A binder for this site on the bacterial Fe-S metabolism associated domain-containing protein has to cover leucine, isoleucine and tyrosine side chains while accommodating the charges and exposed backbone around them. Every structure and every verdict on binding here comes from computation, not from experiment.

Target: MTFDEKIKEYKEHIEVLKDIDKLEVYQWLIGLGKKLTDDSLSETKHTEDNRVSRCQFDLFVDKEDNKFKAWSNAMIAAGYAYILVDIFNSMTEEEFMNTTVEDFKKMKLDEMLTMNRQTGFYQMIEMMLNKS

Starting binder: SPSEKLIEELKKRLEKIKKELEEIEKKGVYPYKKVIKLFSKANKIEKVAKKLAKKAKGKDEEFYKKAKKFLKEISETLEKILQAMDKAVKQMSQ

Structure prediction before any mutation:
């Protein structure tokens, strides 16, 4: 599945669930958080350099074997992290080099999140974009 | 004004939600159905507060600032409820 197709699917899913009830989006994120554990970031990489520091919970992101991985002790945050890991790992090198934080803001994948979680969401994106 | 009276009523409803959440947190047992009801109540308060802020923007800046401050308080409460949902889910899986 291409990067553009993956973005479109996530946006459509979020919009459908949000139109029903915002609670549905958070329950869906909890489900995605369980999926993150299947291939999560190795504990040795749970370091302060890899910490998404603006989260009120533990969230770490790094590259292992040229693949983004993440880990969180909070299920909803693991859900956001799964989405971002899945999107970033679908990018070609050209897409990765040409995509900016402003491009992600235009995608509006975070509109249903609380303000505190939006801050962590974009910090994670910035960290991932800087991990060339 | 009608908008100020509505915000004050919404603040009272939010305080009730906060107190119920504090009781759940004190007991350390997180009933999933009760927690999601608190989320739904706070989410309804947020929807109304957002509409009030939107109507005031560019027309009544003093009230707009008040509504934005209240929206921040709602967001902080929603964040605590989401943390309670995490705990409720973990307790259900045991």
């Amino acid at each position: 599945m291409t990067f553009d197709e993956k973005i479109k699917e996530y946006k459509e899913h979020i919009e459908v669930l949000k139109d029903i009830d915002k609670l549905e989006v958070y329950q869906w994120l909890i489900g995605l958080g369980k999926k993150l554990t299947d291939d999560s970031l190795s504990e040795t990489k749970h370091t302060e350099d890899n910490r998404v520091s603006r989260c009120q919970f533990d969230l770490f992101v790094d590259k292992e074997d040229n693949k983004f991985k993440a880990w969180s002790n909070a299920m909803i945050a693991a859900g956001y992290a799964y989405i971002l890991v899945d999107i970033f790992n679908s990018m070609t090198e050209e897409e990765f080099m040409n995509t900016t934080v402003e491009d992600f803001k235009k995608m509006k994948l975070d509109e249903m999140l609380t303000m505190n979680r939006q801050t962590g969401f974009y910090q994670m994106i910035e960290m991932m974009l800087n991990k060339s | 004004s009608p908008s100020e009276k509505l915000i004050e009523e919404l603040k009272k409803r939010l305080e009730k939600i906060k107190k119920e959440l504090e009781e759940i947190e004190k007991k350390g047992v997180y009933p999933y159905k009760k927690v999601i009801k608190l989320f739904s109540k706070a989410n309804k308060i947020e929807k109304v507060a957002k509409k009030l802020a939107k109507k005031a923007k560019g027309k009544d800046e003093e009230f707009y600032k008040k509504a934005k401050k209240f929206l921040k308080e709602i967001s902080e409460t929603l964040e605590k409820i989401l943390q309670a949902m995490d705990k409720a889910v973990k307790q259900m899986s045991q």

The binder's second helix lies along target K22, L23, Y26 and Q27, and its third reaches from target T114 and R117 to I30 and N73. Each candidate is compared with the parent, the best design so far, and changes always refer to binder residues.

K50R/E79L alters a lysine near the like-charged target K22, and a glutamate that hydrogen bonds to target T114 and forms a salt bridge with R117. Predicted affinity falls sharply, and no reliable binding mode emerges. Leucine cannot make either polar bond and arginine keeps the repulsion, but their effects cannot be separated.

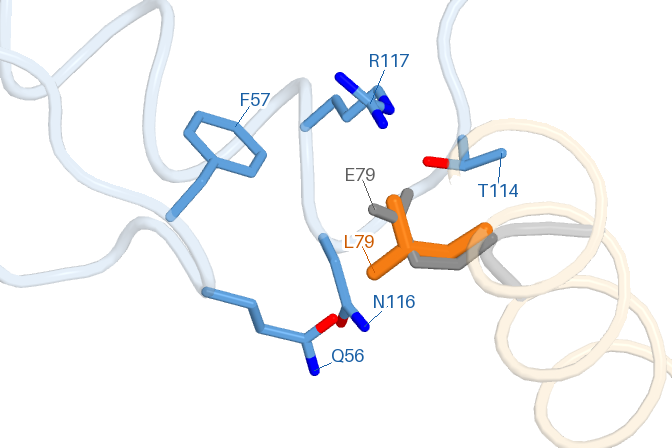
E79L overlaid on the parent's pose, with the old side chain gray, the new one orange and target residues, including T114 and R117, blue. Throughout, dashed lines are the polar contacts of just the one model drawn; only those that persist from model to model count as bonds in the text.

P31K replaces a loop proline that has no consistent target contact. Computed binding is essentially unchanged, and the parent stays. The lysine finds no partner either, which probably explains the indifference, although binder D86 loses contact with target M75.

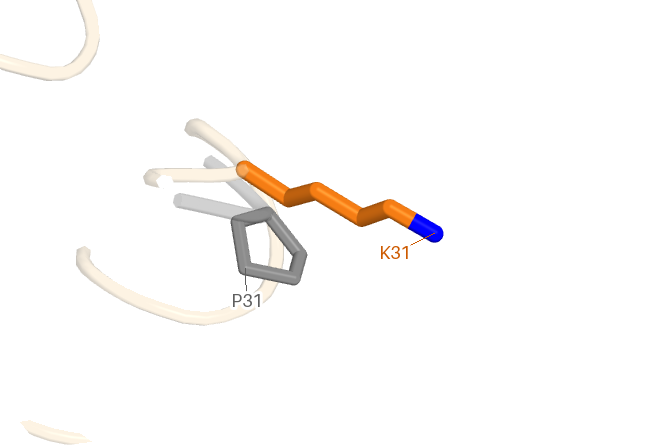
P31K, with no target residue near enough to draw.

E79Y/L82Y changes the glutamate bonded to target T114 and R117, along with a leucine nestled against target Y26, I76 and R117. The modelled interaction gets much weaker. The binder has no dependable placement, perhaps because the salt bridge is gone, the two rings crowd the site, or both.

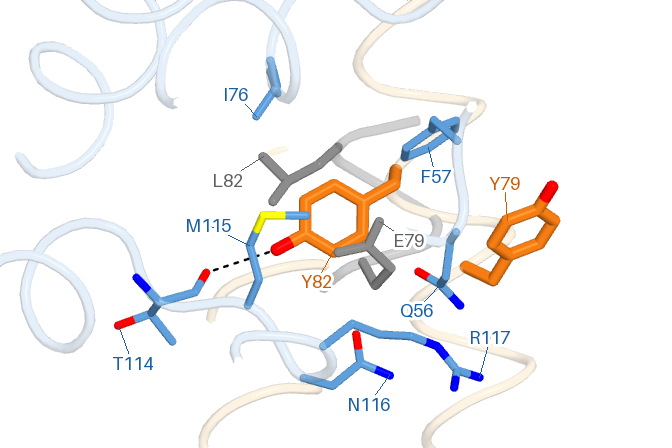
E79Y/L82Y near target I76, T114 and R117.

F39R replaces a ring that rests against target K22, L23 and Y26. This is predicted to destabilize the complex severely, leaving its geometry uncertain. Arginine likely gives up hydrophobic packing while bringing a positive charge beside the target lysine.

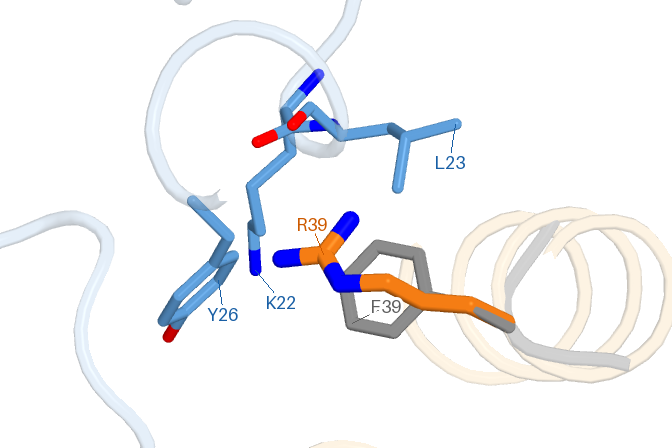
F39R overlaid on the parent's pose, with target K22, L23 and Y26.

Q83N shortens an amide side chain that hydrogen bonds to target Q56. Predicted affinity rises, and this candidate becomes the parent. N83 touches target F57 and hydrogen bonds to R117, while binder E79 takes up the bond to target Q56. The shorter reach seems to suit this polar cluster better.

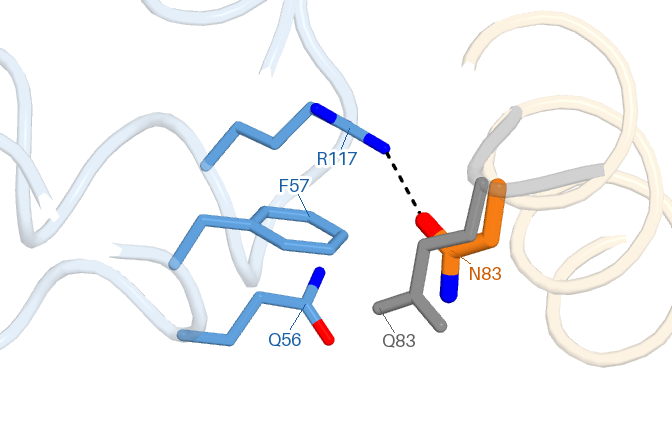
Q83N among target Q56, F57 and R117.

S40F/M85Y puts rings in place of a serine that grazes target L23 and a methionine that lies against it. Computed binding goes down steeply, with no trustworthy docked arrangement. Space around target L23 may be too tight for one ring or both.

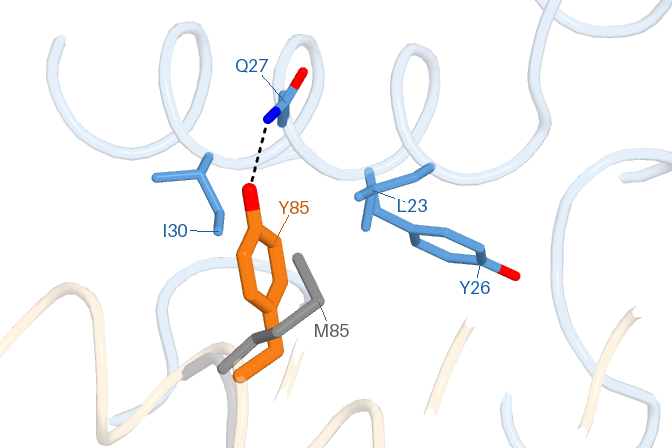
M85Y beside target L23, Y26, Q27 and I30.

F39M/E79Q exchanges the ring on target K22, L23 and Y26, and the glutamate now bonded to target Q56, T114 and R117. The modelled interaction gets far weaker, and the binder's position is unresolved. Although both changes look conservative, the ring's shape, the acid's charge or both may be needed.

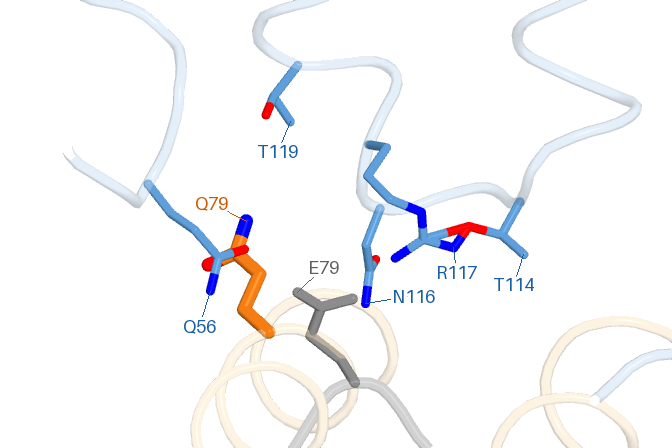
E79Q near target Q56, T114 and R117.

K90Q replaces a lysine that hydrogen bonds to the backbone of target N73. Predicted affinity holds about level, so the parent keeps K90. Glutamine makes the same bond, suggesting that a donor matters more here than a charge.

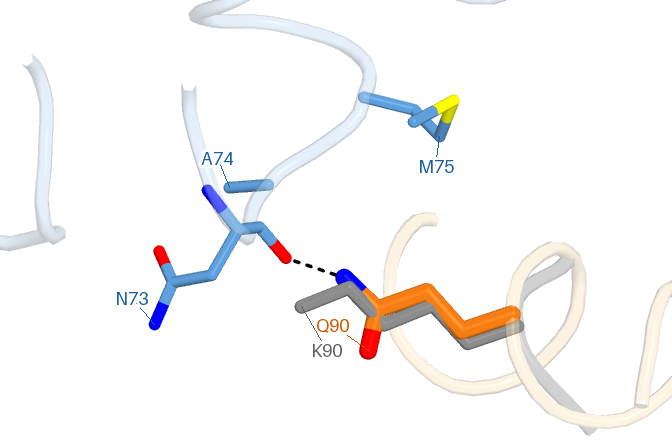
K90Q beside target N73, A74 and M75.

V89Y enlarges a small hydrophobic residue in contact with target I30. Computed binding goes down. Yet tyrosine touches target I30, K34 and M75 and hydrogen bonds to K34, while binder N43 and E79 gain packing against target K22 and R117, respectively. These contacts do not explain the decline.

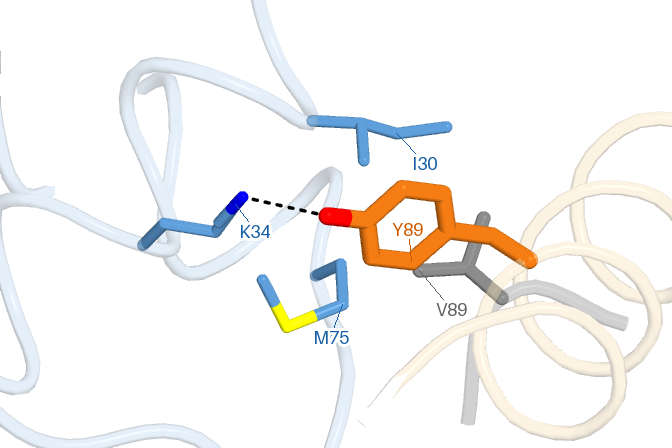
V89Y with target I30, K34 and M75.

D86W replaces an aspartate that sits against target A74 and M75 and hydrogen bonds to the backbone of M75 and I76. Predicted affinity falls a long way, and no convincing complex forms. The carboxylate probably caps exposed backbone NH groups at the start of a target helix, which bulky tryptophan cannot do.

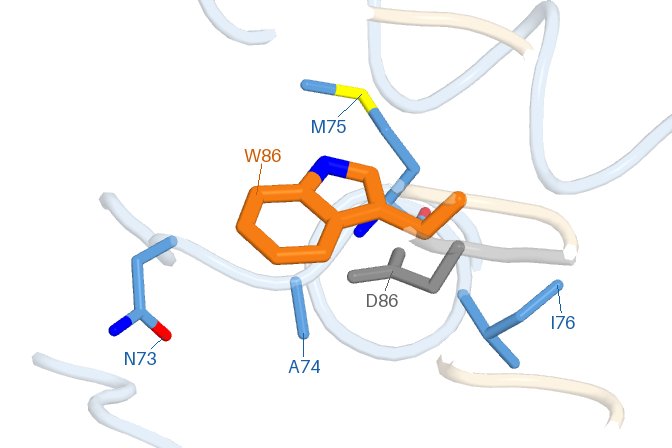
D86W near target N73, A74, M75 and I76.

S75D puts an acid in place of a third-helix serine with no lasting target contact. The change is predicted to stabilize the complex greatly and joins Q83N in the parent. D75 lies against target T114 and M115 and hydrogen bonds to the M115 backbone, likely adding an anchor. Elsewhere, binder N43 and L82 pick up packing with target K22 and R117, respectively, while the contacts with target Q56 and F57 lapse.

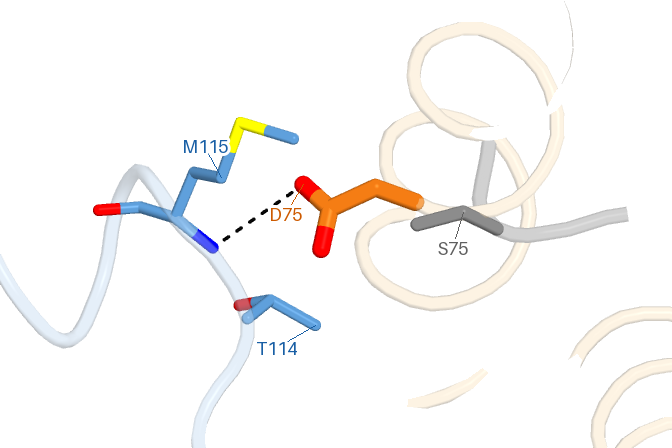
S75D beside target T114 and M115.

E79K/L82A reverses the charge that engages target T114 and R117, and trims the leucine touching target Y26, I76 and R117. Computed binding goes down drastically, with no settled placement. Repulsion from the arginine and lost hydrophobic packing are both plausible causes.

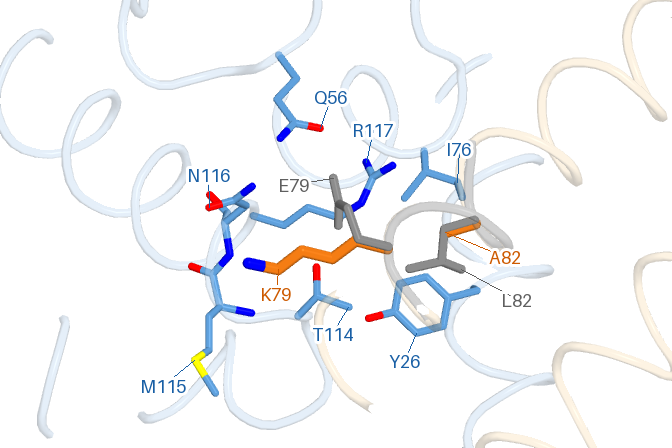
E79K/L82A overlaid on the parent's pose, with target Y26, I76, T114 and R117.

D75Y swaps the aspartate at target T114 and the M115 backbone for a ring. The modelled interaction gets much weaker. Tyrosine makes no persistent contact, and binder L82 and M85 lose their packing with target R117 and I30, respectively. Contacts with target Q56 and F57 return but apparently cannot make up for the aspartate.

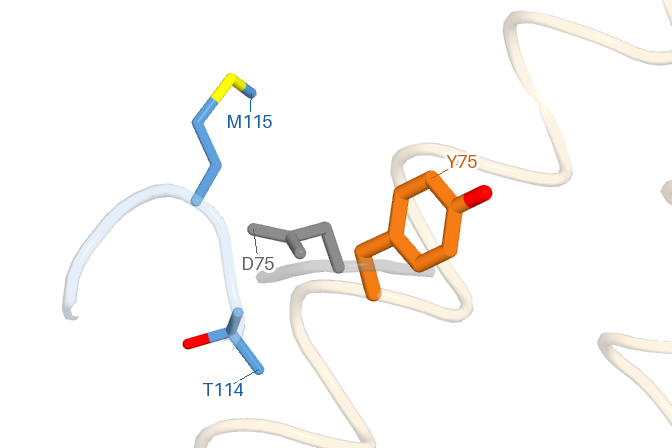
D75Y beside target T114 and M115.

I36T/V89L makes the residue on target L23 smaller and more polar, and lengthens the one on target I30. Predicted affinity rises, and both changes are carried forward. Each keeps its partner, and binder E79 adds packing against target T114, though binder Y32 loses its hydrogen bond to target Q27 and binder M85 leaves target I30. Leucine may fit better, but neither change is tested alone.

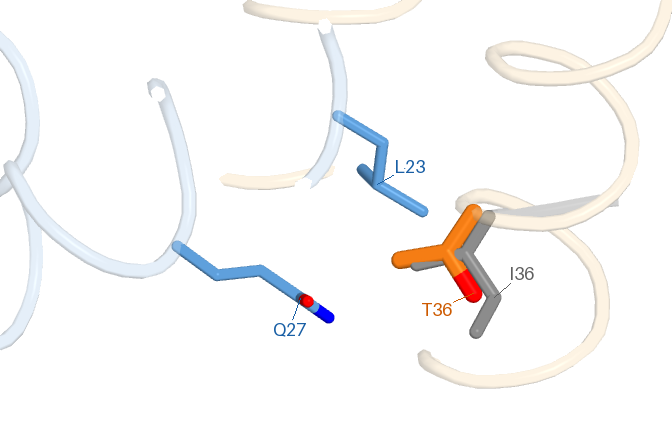
I36T near target L23 and Q27.

L89Q replaces the leucine on target I30 with a polar amide. Computed binding goes down. Glutamine still reaches I30, and both it and binder D86 now touch target M75, while binder E79 loses its packing with target T114. As with tyrosine, extra contacts bring no benefit, suggesting a preference for a purely aliphatic side chain.

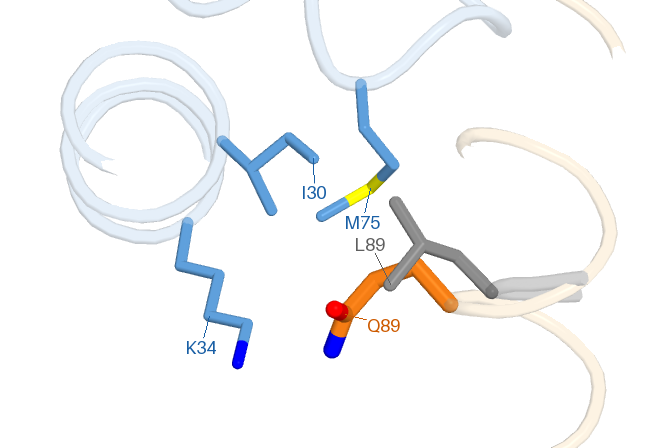
L89Q with target I30, K34 and M75.

K47I/D75H changes a lysine that only brushes target K18, D19 and I20, and the aspartate held against target T114 and M115. The pair is predicted to destabilize the complex heavily. Neither new residue keeps hold of the target, although binder E79 regains its bond to target Q56. Given D75Y, the lost backbone bond is a likely cause, but K47I may contribute.

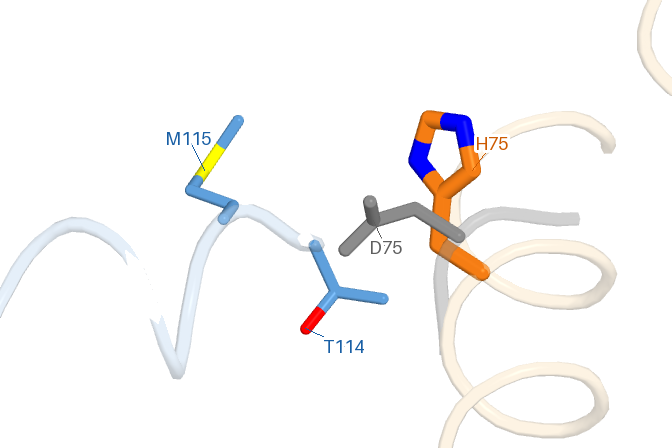
D75H beside target T114 and M115.

The best design overall is I36T/S75D/Q83N/V89L, with a confidently modelled interface and far stronger predicted binding than the start: SPSEKLIEELKKRLEKIKKELEEIEKKGVYPYKKVTKLFSKANKIEKVAKKLAKKAKGKDEEFYKKAKKFLKEIDETLEKILNAMDKALKQMSQ

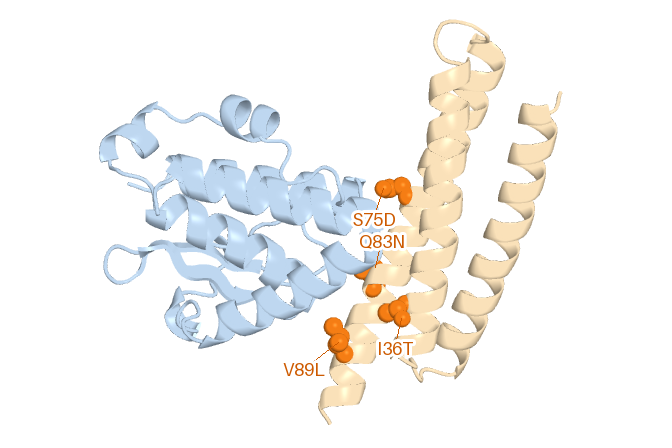
The final complex, with the target pale blue, the binder pale orange and side chains that differ from the start as orange spheres.

The predictions favor a hydrophobic center flanked by short acids that meet the target's backbone. Single changes give the clearest support to binder F39 on target K22, L23 and Y26, binder D75 at the backbone of target M115, and binder D86 at that of target M75. Binder E79 and L82, an acid and an aliphatic residue around target R117, also look worth keeping, though they are only ever changed in paired substitutions.

At the binder's other positions, the models prefer asparagine to glutamine at 83 and an aliphatic residue at 89, with L89 and T36 supported only as a pair. Lysine and glutamine serve about equally at 90. For predicted affinity, avoid a positive charge at 39, tyrosine or glutamine at 89, and rings in place of the interface acids. Every candidate that introduces an aromatic side chain lowers computed binding, even when it adds contacts.